# Side-chain chemistry at a nanobody interface with the ribonuclease P protein

A surface crowded with charged side chains poses a chemical problem: a binder must replace the water it displaces from polar groups while finding enough nonpolar surface to pack against. The site considered here, on the ribonuclease P protein component from Eubacteriales, mixes acidic, basic and aromatic residues across helical segments and a C-terminal loop.

Target sequence: MANFFSLKKNSEYRNVYRNGKSAANRYLVLYMFPNKGNGRRFGFSISKKVGKAVCRNRLRRILKEICRLNLDRFPDGQDYIFIVRQPSCDQDYHQLEKHLWHVFEKLNPQERL

Starting nanobody (VHH): EVQLVESGGGLVQPGGSLTLSCAASGFYLSHYRAAWYRQAPGKKRELVAGITLEEDARYDDSVKGRFTISRDNAKNSVYLQMNSLRAEDTAVYYCARLIIRSNRWTPDVWGQGTLVTVSS

Predicted structure:
Amino acid sequence: MANFFSLKKNSEYRNVYRNGKSAANRYLVLYMFPNKGNGRRFGFSISKKVGKAVCRNRLRRILKEICRLNLDRFPDGQDYIFIVRQPSCDQDYHQLEKHLWHVFEKLNPQERL
Amino acid sequence: EVQLVESGGGLVQPGGSLTLSCAASGFYLSHYRAAWYRQAPGKKRELVAGITLEEDARYDDSVKGRFTISRDNAKNSVYLQMNSLRAEDTAVYYCARLIIRSNRWTPDVWGQGTLVTVSS
Repeated sequence: MANFFSLKKNSEYRNVYRNGKSAANRYLVLYMFPNKGNGRRFGFSISKKVGKAVCRNRLRRILKEICRLNLDRFPDGQDYIFIVRQPSCDQDYHQLEKHLWHVFEKLNPQERL
Repeated sequence: EVQLVESGGGLVQPGGSLTLSCAASGFYLSHYRAAWYRQAPGKKRELVAGITLEEDARYDDSVKGRFTISRDNAKNSVYLQMNSLRAEDTAVYYCARLIIRSNRWTPDVWGQGTLVTVSS
């Protein structure tokens, strides 16, 4: 059974930003970096420039839920940070889910069929 | 319930064409890579074609130039257009949804299959 964990410390976020691989689309940026067997840990960065607090809280809730419900699609032993970009505020759950998997695929492009 | 259902198989003469369809239900196919596999009698199931979320297509060398994979997210479906069919294309064709596991894109849901027979 996979477990959902959150990144808690600023130093953990900075480590992933500094050392991790990343990809972006119009809506999201995703960083990934191996951890030392700490399972799957998720962070969400949503600046005030993205929108009002209601929008930012909604986006955080939606993205967290997508990750929680789909843990088996995320490689184990990795830290993940999603940076939310401004166009995301007018997107619904299913649109955000599509954008999340799109950016995930860009970061994990394995060219074998 | 999560399901993939193939259709469009049948008997066709060499040189002929068929279009296979795969309809997804219980999930949004646009959130996944999709692929077609085939299995001839007595042989292992093998990848034929794959398509990414950005609709980039990849093909096994044996079908390049003859087969085209496509997706229609509005219809929650993926297709395989098969042209210039040959006897060796005879197989049960399976639609699959792919996720990443062990650093590889791997089927996690299969359809029931549709039979394609290429014979005179």

All structures and outcomes described here are computed, and none comes from an experiment. Each round applies one or two swaps to the reference, meaning the best design so far. Numbering runs sequentially along each chain and follows no antibody scheme. Target residues are always identified as such; all others belong to the nanobody, whose three variable loops are CDR1, CDR2 and CDR3.

## 1. R33S

R33 in CDR1 lies against target E105, forms a salt bridge with it and hydrogen-bonds to the backbone of target P109. The swap R33S is superior by the score and becomes the reference.

S33 hydrogen-bonds to target E105. Nearby contacts shift: I100 moves from target P75 to target E105, which T52 leaves, and W105 trades a backbone bond with target N108 for packing against target L113. The smaller residue may let CDR3 settle more favorably, outweighing the lost salt bridge.

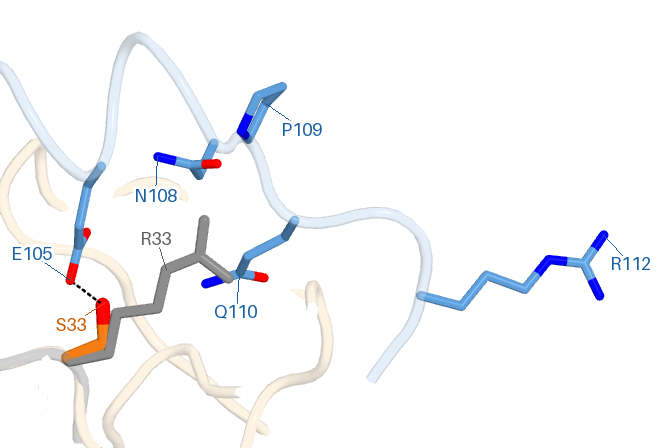
R33S near target E105, N108, P109, Q110 and R112, with the old side chain gray, the new one orange and target residues blue. In every panel, a dashed line is a polar contact in that particular model; only those that persist from model to model count as bonds in the text.

## 2. Y32G and E54D

Y32G removes a ring that packs against and hydrogen-bonds to target R73, while E54D shortens a CDR2 residue that does the same with target H102. By the score, the pair is far inferior.

D54 keeps both interactions, but G32 only grazes target R73 and E105, and binder R97 now lies near the like-charged target R73. Losing the tyrosine is the likelier cause, although neither swap is isolated.

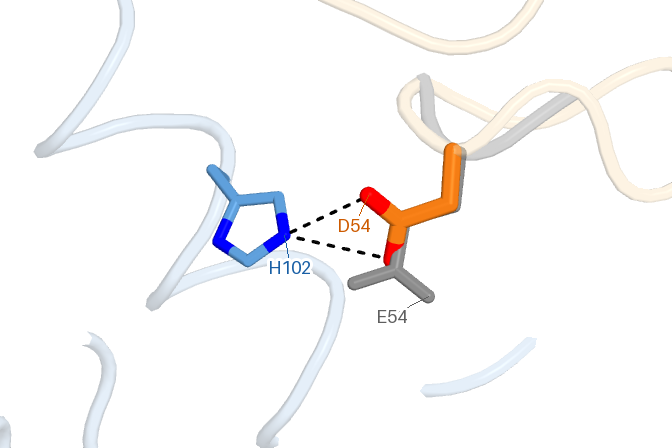
E54D beside target H102.

## 3. Y28D and S33R

Y28D replaces a CDR1 ring resting on target H94, and S33R restores arginine where serine bonds to target E105. This variant is far inferior by the score and has no reliable predicted pose. Reversing the earlier gain plausibly contributes, but the share of each swap is unknown.

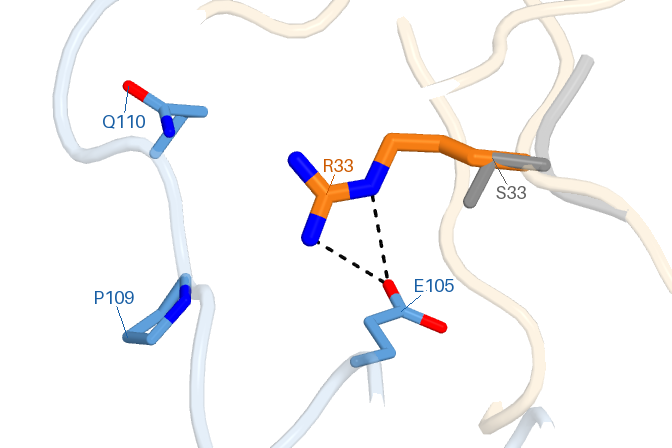
S33R with target E105, P109 and Q110.

## 4. R58N and I100N

Asparagine replaces both R58 in CDR2, which leans on target L113, and I100 in CDR3, which touches target F104, E105 and N108. The result is inferior by the score.

N58 hydrogen-bonds to target Q110, while N100 retains only target F104. W105 also regains its bond to the target N108 backbone, but the added polar contacts apparently do not repay the lost packing.

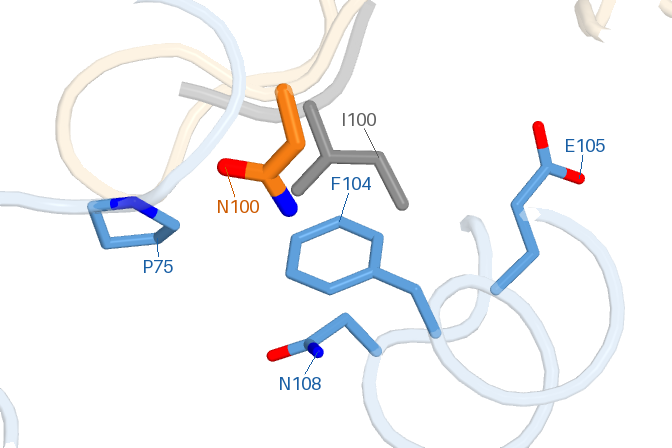
I100N among target P75, F104, E105 and N108.

## 5. E54R

E54R reverses the charge of the residue that touches and hydrogen-bonds to target H102. On its own, this swap proves far inferior by the score, leaving the nanobody's placement uncertain. With target K106 nearby, a longer, positive side chain probably meets repulsion as well as disturbing the histidine contact.

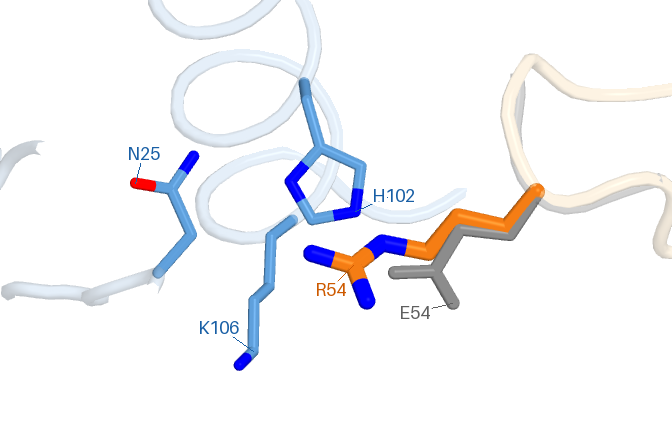
E54R overlaid on the reference pose, with target N25, H102 and K106.

## 6. Y32F and W105L

Y32F removes the hydroxyl from the tyrosine bonded to target R73, and W105L shrinks a CDR3 residue lying against target E105, Q110 and L113. The variant is about level by the score, so the reference stands.

F32 still packs against target R73, without the hydrogen bond. L105 keeps target Q110 and L113 and bonds to the former through its own backbone. Unless the swaps offset each other, neither the hydroxyl at 32 nor the indole at 105 is essential.

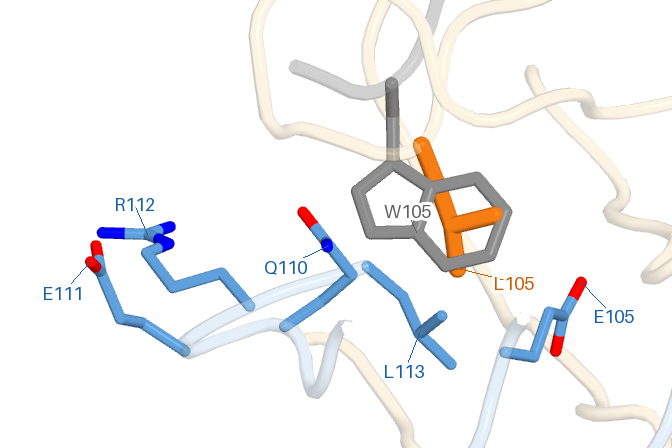
W105L with target E105, Q110, E111, R112 and L113.

## 7. Y32T and L53N

Y32T takes the ring away from target R73, while L53N puts an amide where a CDR2 leucine covers target W101 and E105. Together they are far inferior by the score, and no dependable pose emerges. Both sacrifice nonpolar surface, so either could be responsible.

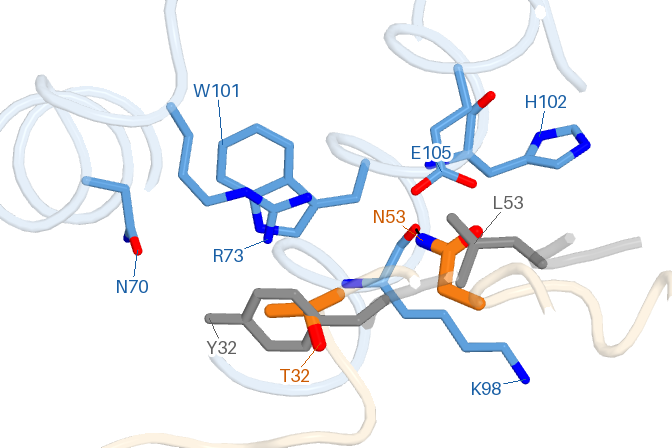
L53N and Y32T with target N70, R73, K98, W101, H102 and E105.

## 8. L98D

L98D introduces a charge at a CDR3 position that only brushes target L113. The design is far inferior by the score and cannot be placed with confidence. So slight a contact does not explain the loss; the leucine may instead support the shape of CDR3.

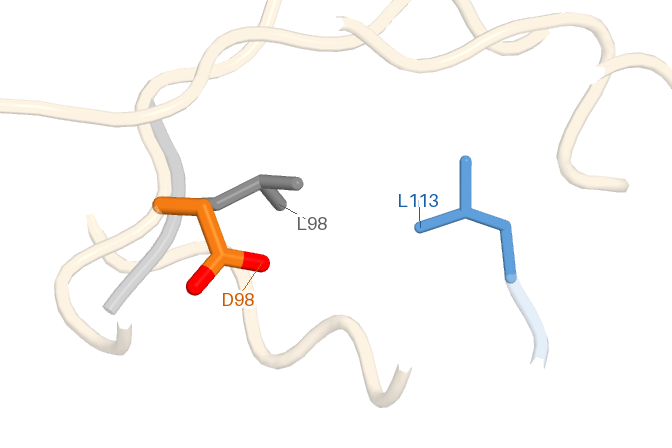
L98D superimposed on the reference pose near target L113.

## 9. Y28N and R58L

Y28N alters the residue packed against target H94, and R58L the one against target L113. The score ranks this combination as far inferior, and its binding geometry is unresolved. The two modest contacts at stake do not readily account for so large a drop.

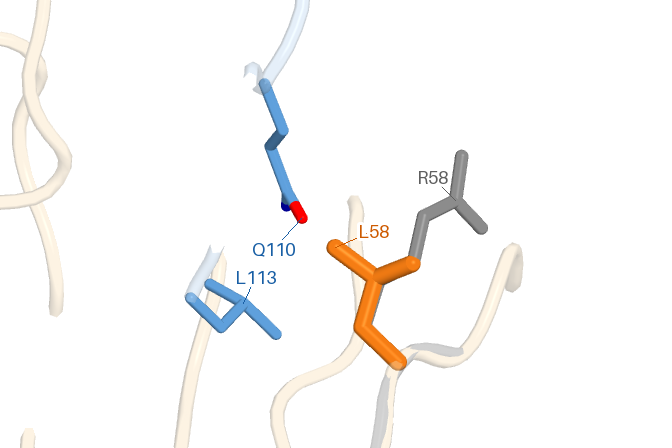
R58L laid onto the reference pose, with target Q110 and L113.

## 10. S102G and W105T

S102G changes a CDR3 residue with no persistent target contact, while W105T cuts back the side chain spanning target E105, Q110 and L113. The pair is far inferior by the score and yields no trustworthy complex. Glycine may loosen the loop, or threonine may lack the reach that leucine has at 105.

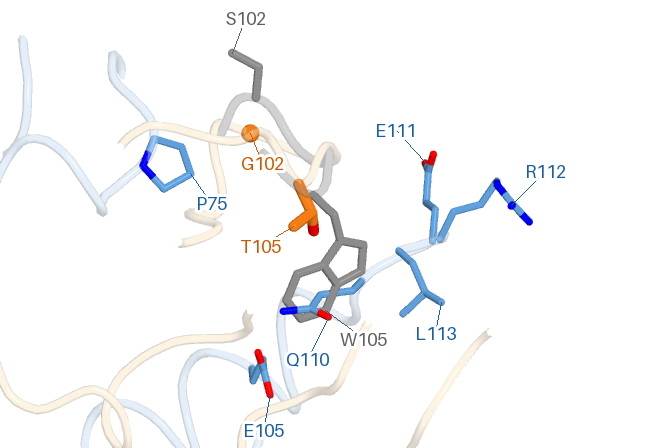
W105T and S102G with target P75, E105, Q110, E111, R112 and L113.

## 11. H31F and R58S

H31F replaces a CDR1 histidine nestled among target H94, E97, K98 and W101, with hydrogen bonds to target H94 and, through its backbone, target R73. R58S accompanies it, shortening a neighbor of target L113. By the score the variant is far inferior, with no settled pose. Phenylalanine cannot reproduce the imidazole's hydrogen bonds, a plausible cause that remains confounded with R58S.

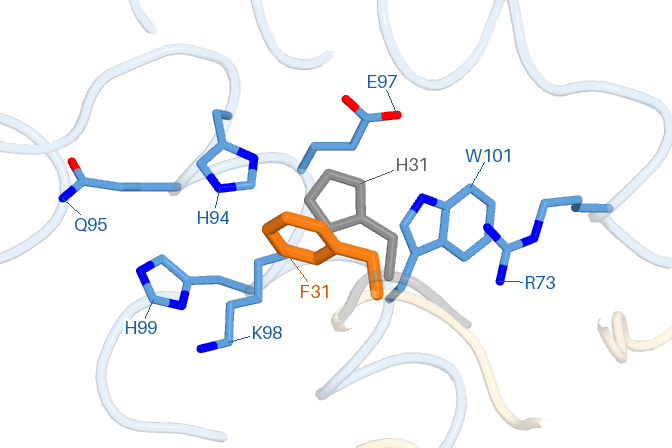
H31F overlaid on the reference pose among target R73, H94, Q95, E97, K98, H99 and W101.

## 12. Y28D and W105Y

Y28D removes the ring on target H94, and W105Y changes the ring on target E105, Q110 and L113. The outcome is roughly equal by the score, and neither swap is kept.

D28 makes no lasting contact, H31 loses part of its hold on target H94, and E54 loses its bond to target H102. Meanwhile Y105 hydrogen-bonds to target E105 and I100 reaches target Q110. Gains in CDR3 may be balancing losses elsewhere.

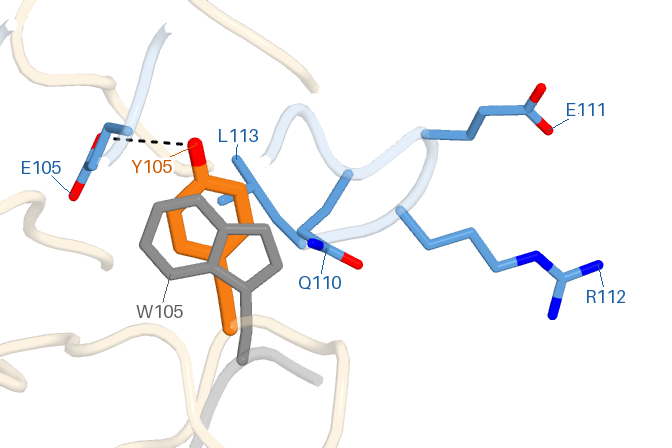
W105Y beside target E105, Q110, E111, R112 and L113.

## 13. I99Y and W105R

I99Y enlarges a CDR3 residue touching target R73, while W105R puts a cation in place of the ring against target E105, Q110 and L113. This design is far inferior by the score, and its pose is uncertain. Crowding at 99 and repulsion from target R112 are both possible reasons.

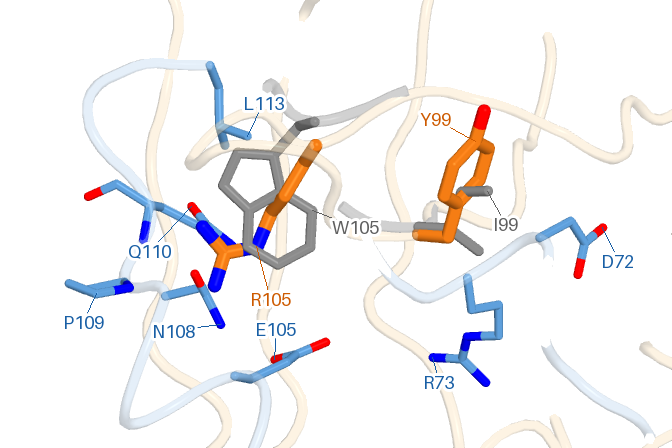
W105R and I99Y laid onto the reference pose, with target D72, R73, E105, N108, P109, Q110 and L113.

## 14. R58I and W105Y

R58I makes a neighbor of target L113 nonpolar, and W105Y again replaces the indole on target E105, Q110 and L113. The combination is superior by the score, and both swaps enter the reference.

I58 keeps the contact with target L113. Y105 retains the tryptophan's packing partners and adds a hydrogen bond to target E105, while I100 gains target Q110. The hydrophobic match and the new hydroxyl may each help, but their effects are not separated.

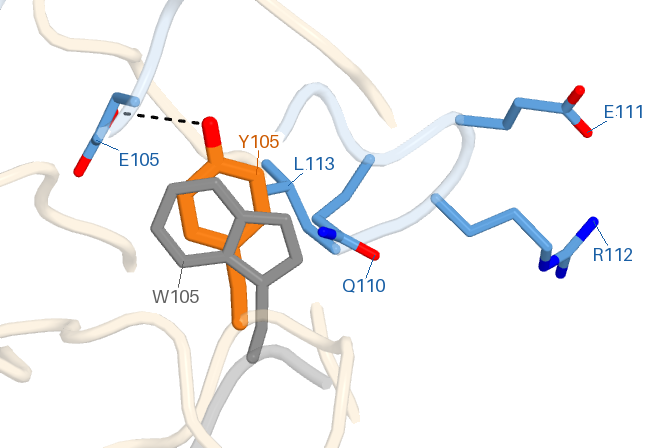
W105Y with target E105, Q110, E111, R112 and L113.

## 15. I100G and Y105E

I100G deletes the side chain touching target F104, E105, N108 and Q110, while Y105E substitutes an acid for the tyrosine bonded to target E105. Far inferior by the score, the variant has no convincing pose. Glycine would leave a gap, and the new carboxylate would probably face the target's own.

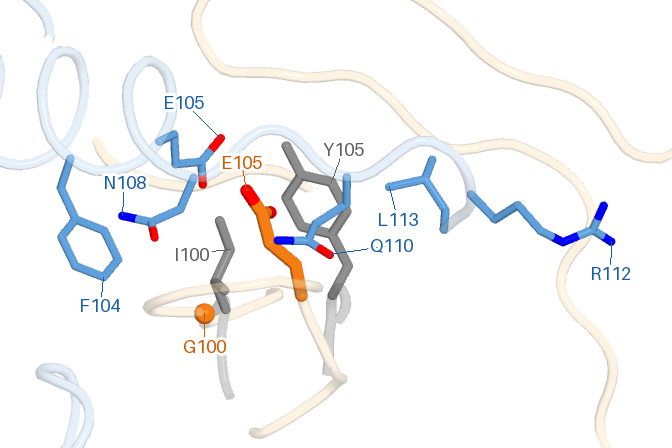
I100G and Y105E overlaid on the reference pose, with target F104, E105, N108, Q110, R112 and L113.

## 16. G50M and I58R

G50M adds a side chain at a CDR2 position that scarcely reaches target L113, and I58R returns arginine where isoleucine packs against that same leucine. The result is superior by the score and becomes the reference.

M50 now lies against target L113, and R58 hydrogen-bonds to the target Q110 backbone. Y105 loses its bond to target E105, and R104 approaches the like-charged target R112. Methionine seems to take over the nonpolar contact while arginine serves a polar role, although neither is tested alone.

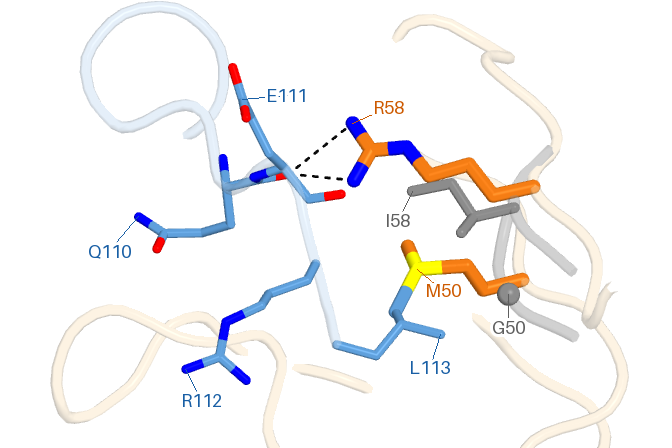
I58R and G50M with target Q110, E111, R112 and L113.

## 17. Y28D and I100W

Y28D replaces the ring against target H94, and I100W adds bulk against target E105, N108 and Q110. The score marks the pair as far inferior, and no reliable placement is found. Because Y28D is tolerated alongside W105Y in round 12, an oversized residue at 100 is the stronger suspect.

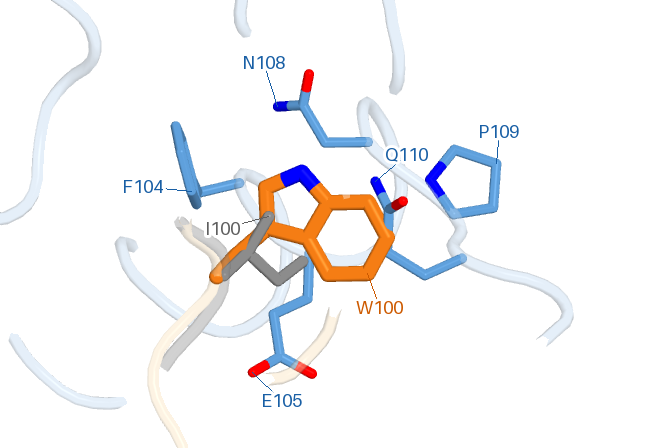
I100W superimposed on the reference pose, with target F104, E105, N108, P109 and Q110.

## 18. I99T

I99T makes the residue against target R73 smaller and more polar while keeping its branched shape. This single swap is far inferior by the score and leaves the pose in doubt. Isoleucine's nonpolar bulk probably matters, either against the arginine or within CDR3.

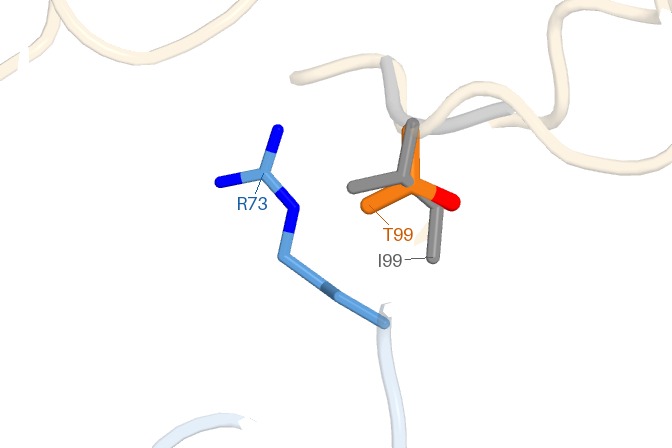
I99T laid onto the reference pose beside target R73.

## The resulting design

The best design overall is that of round 16, which is far superior to the start by the score and has a confidently predicted interface. It carries R33S, G50M and W105Y, with position 58 back at its original arginine.

Final sequence: EVQLVESGGGLVQPGGSLTLSCAASGFYLSHYSAAWYRQAPGKKRELVAMITLEEDARYDDSVKGRFTISRDNAKNSVYLQMNSLRAEDTAVYYCARLIIRSNRYTPDVWGQGTLVTVSS

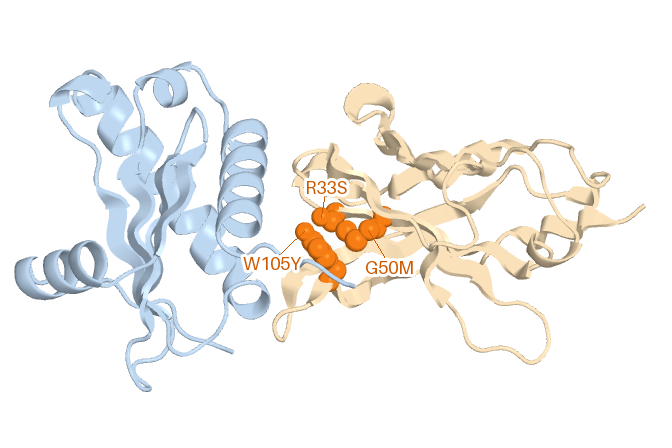
The whole final complex, with the target pale blue, the binder pale orange and side chains that differ from the start as orange spheres.

## What the target asks of a binder

Along the helices, the predictions favor nonpolar packing combined with compact hydrogen-bonding residues. H31 sits among target H94, E97, K98 and W101, and L53 covers target W101, H102 and E105. An aromatic ring at 32 and isoleucine at 99 meet target R73. Serine is preferred to arginine at 33, opposite target E105, and glutamate to arginine at 54, beside target H102 and K106.

Toward the target's C-terminal loop, they favor a medium-sized hydrophobic residue at 100 and a substantial uncharged one at 105, where the best design has tyrosine. Framework L47, M50 and Y105 gather around target L113, while R58 bonds to the nearby target backbone.

The clearest things to avoid, each tested alone, are arginine at 54, aspartate at 98 and threonine at 99. With less certainty, since the evidence comes from paired swaps, the predictions also disfavor phenylalanine at 31, loss of the ring at 32, a polar residue at 53, a tiny, polar or bulky residue at 100, and a short or charged one at 105.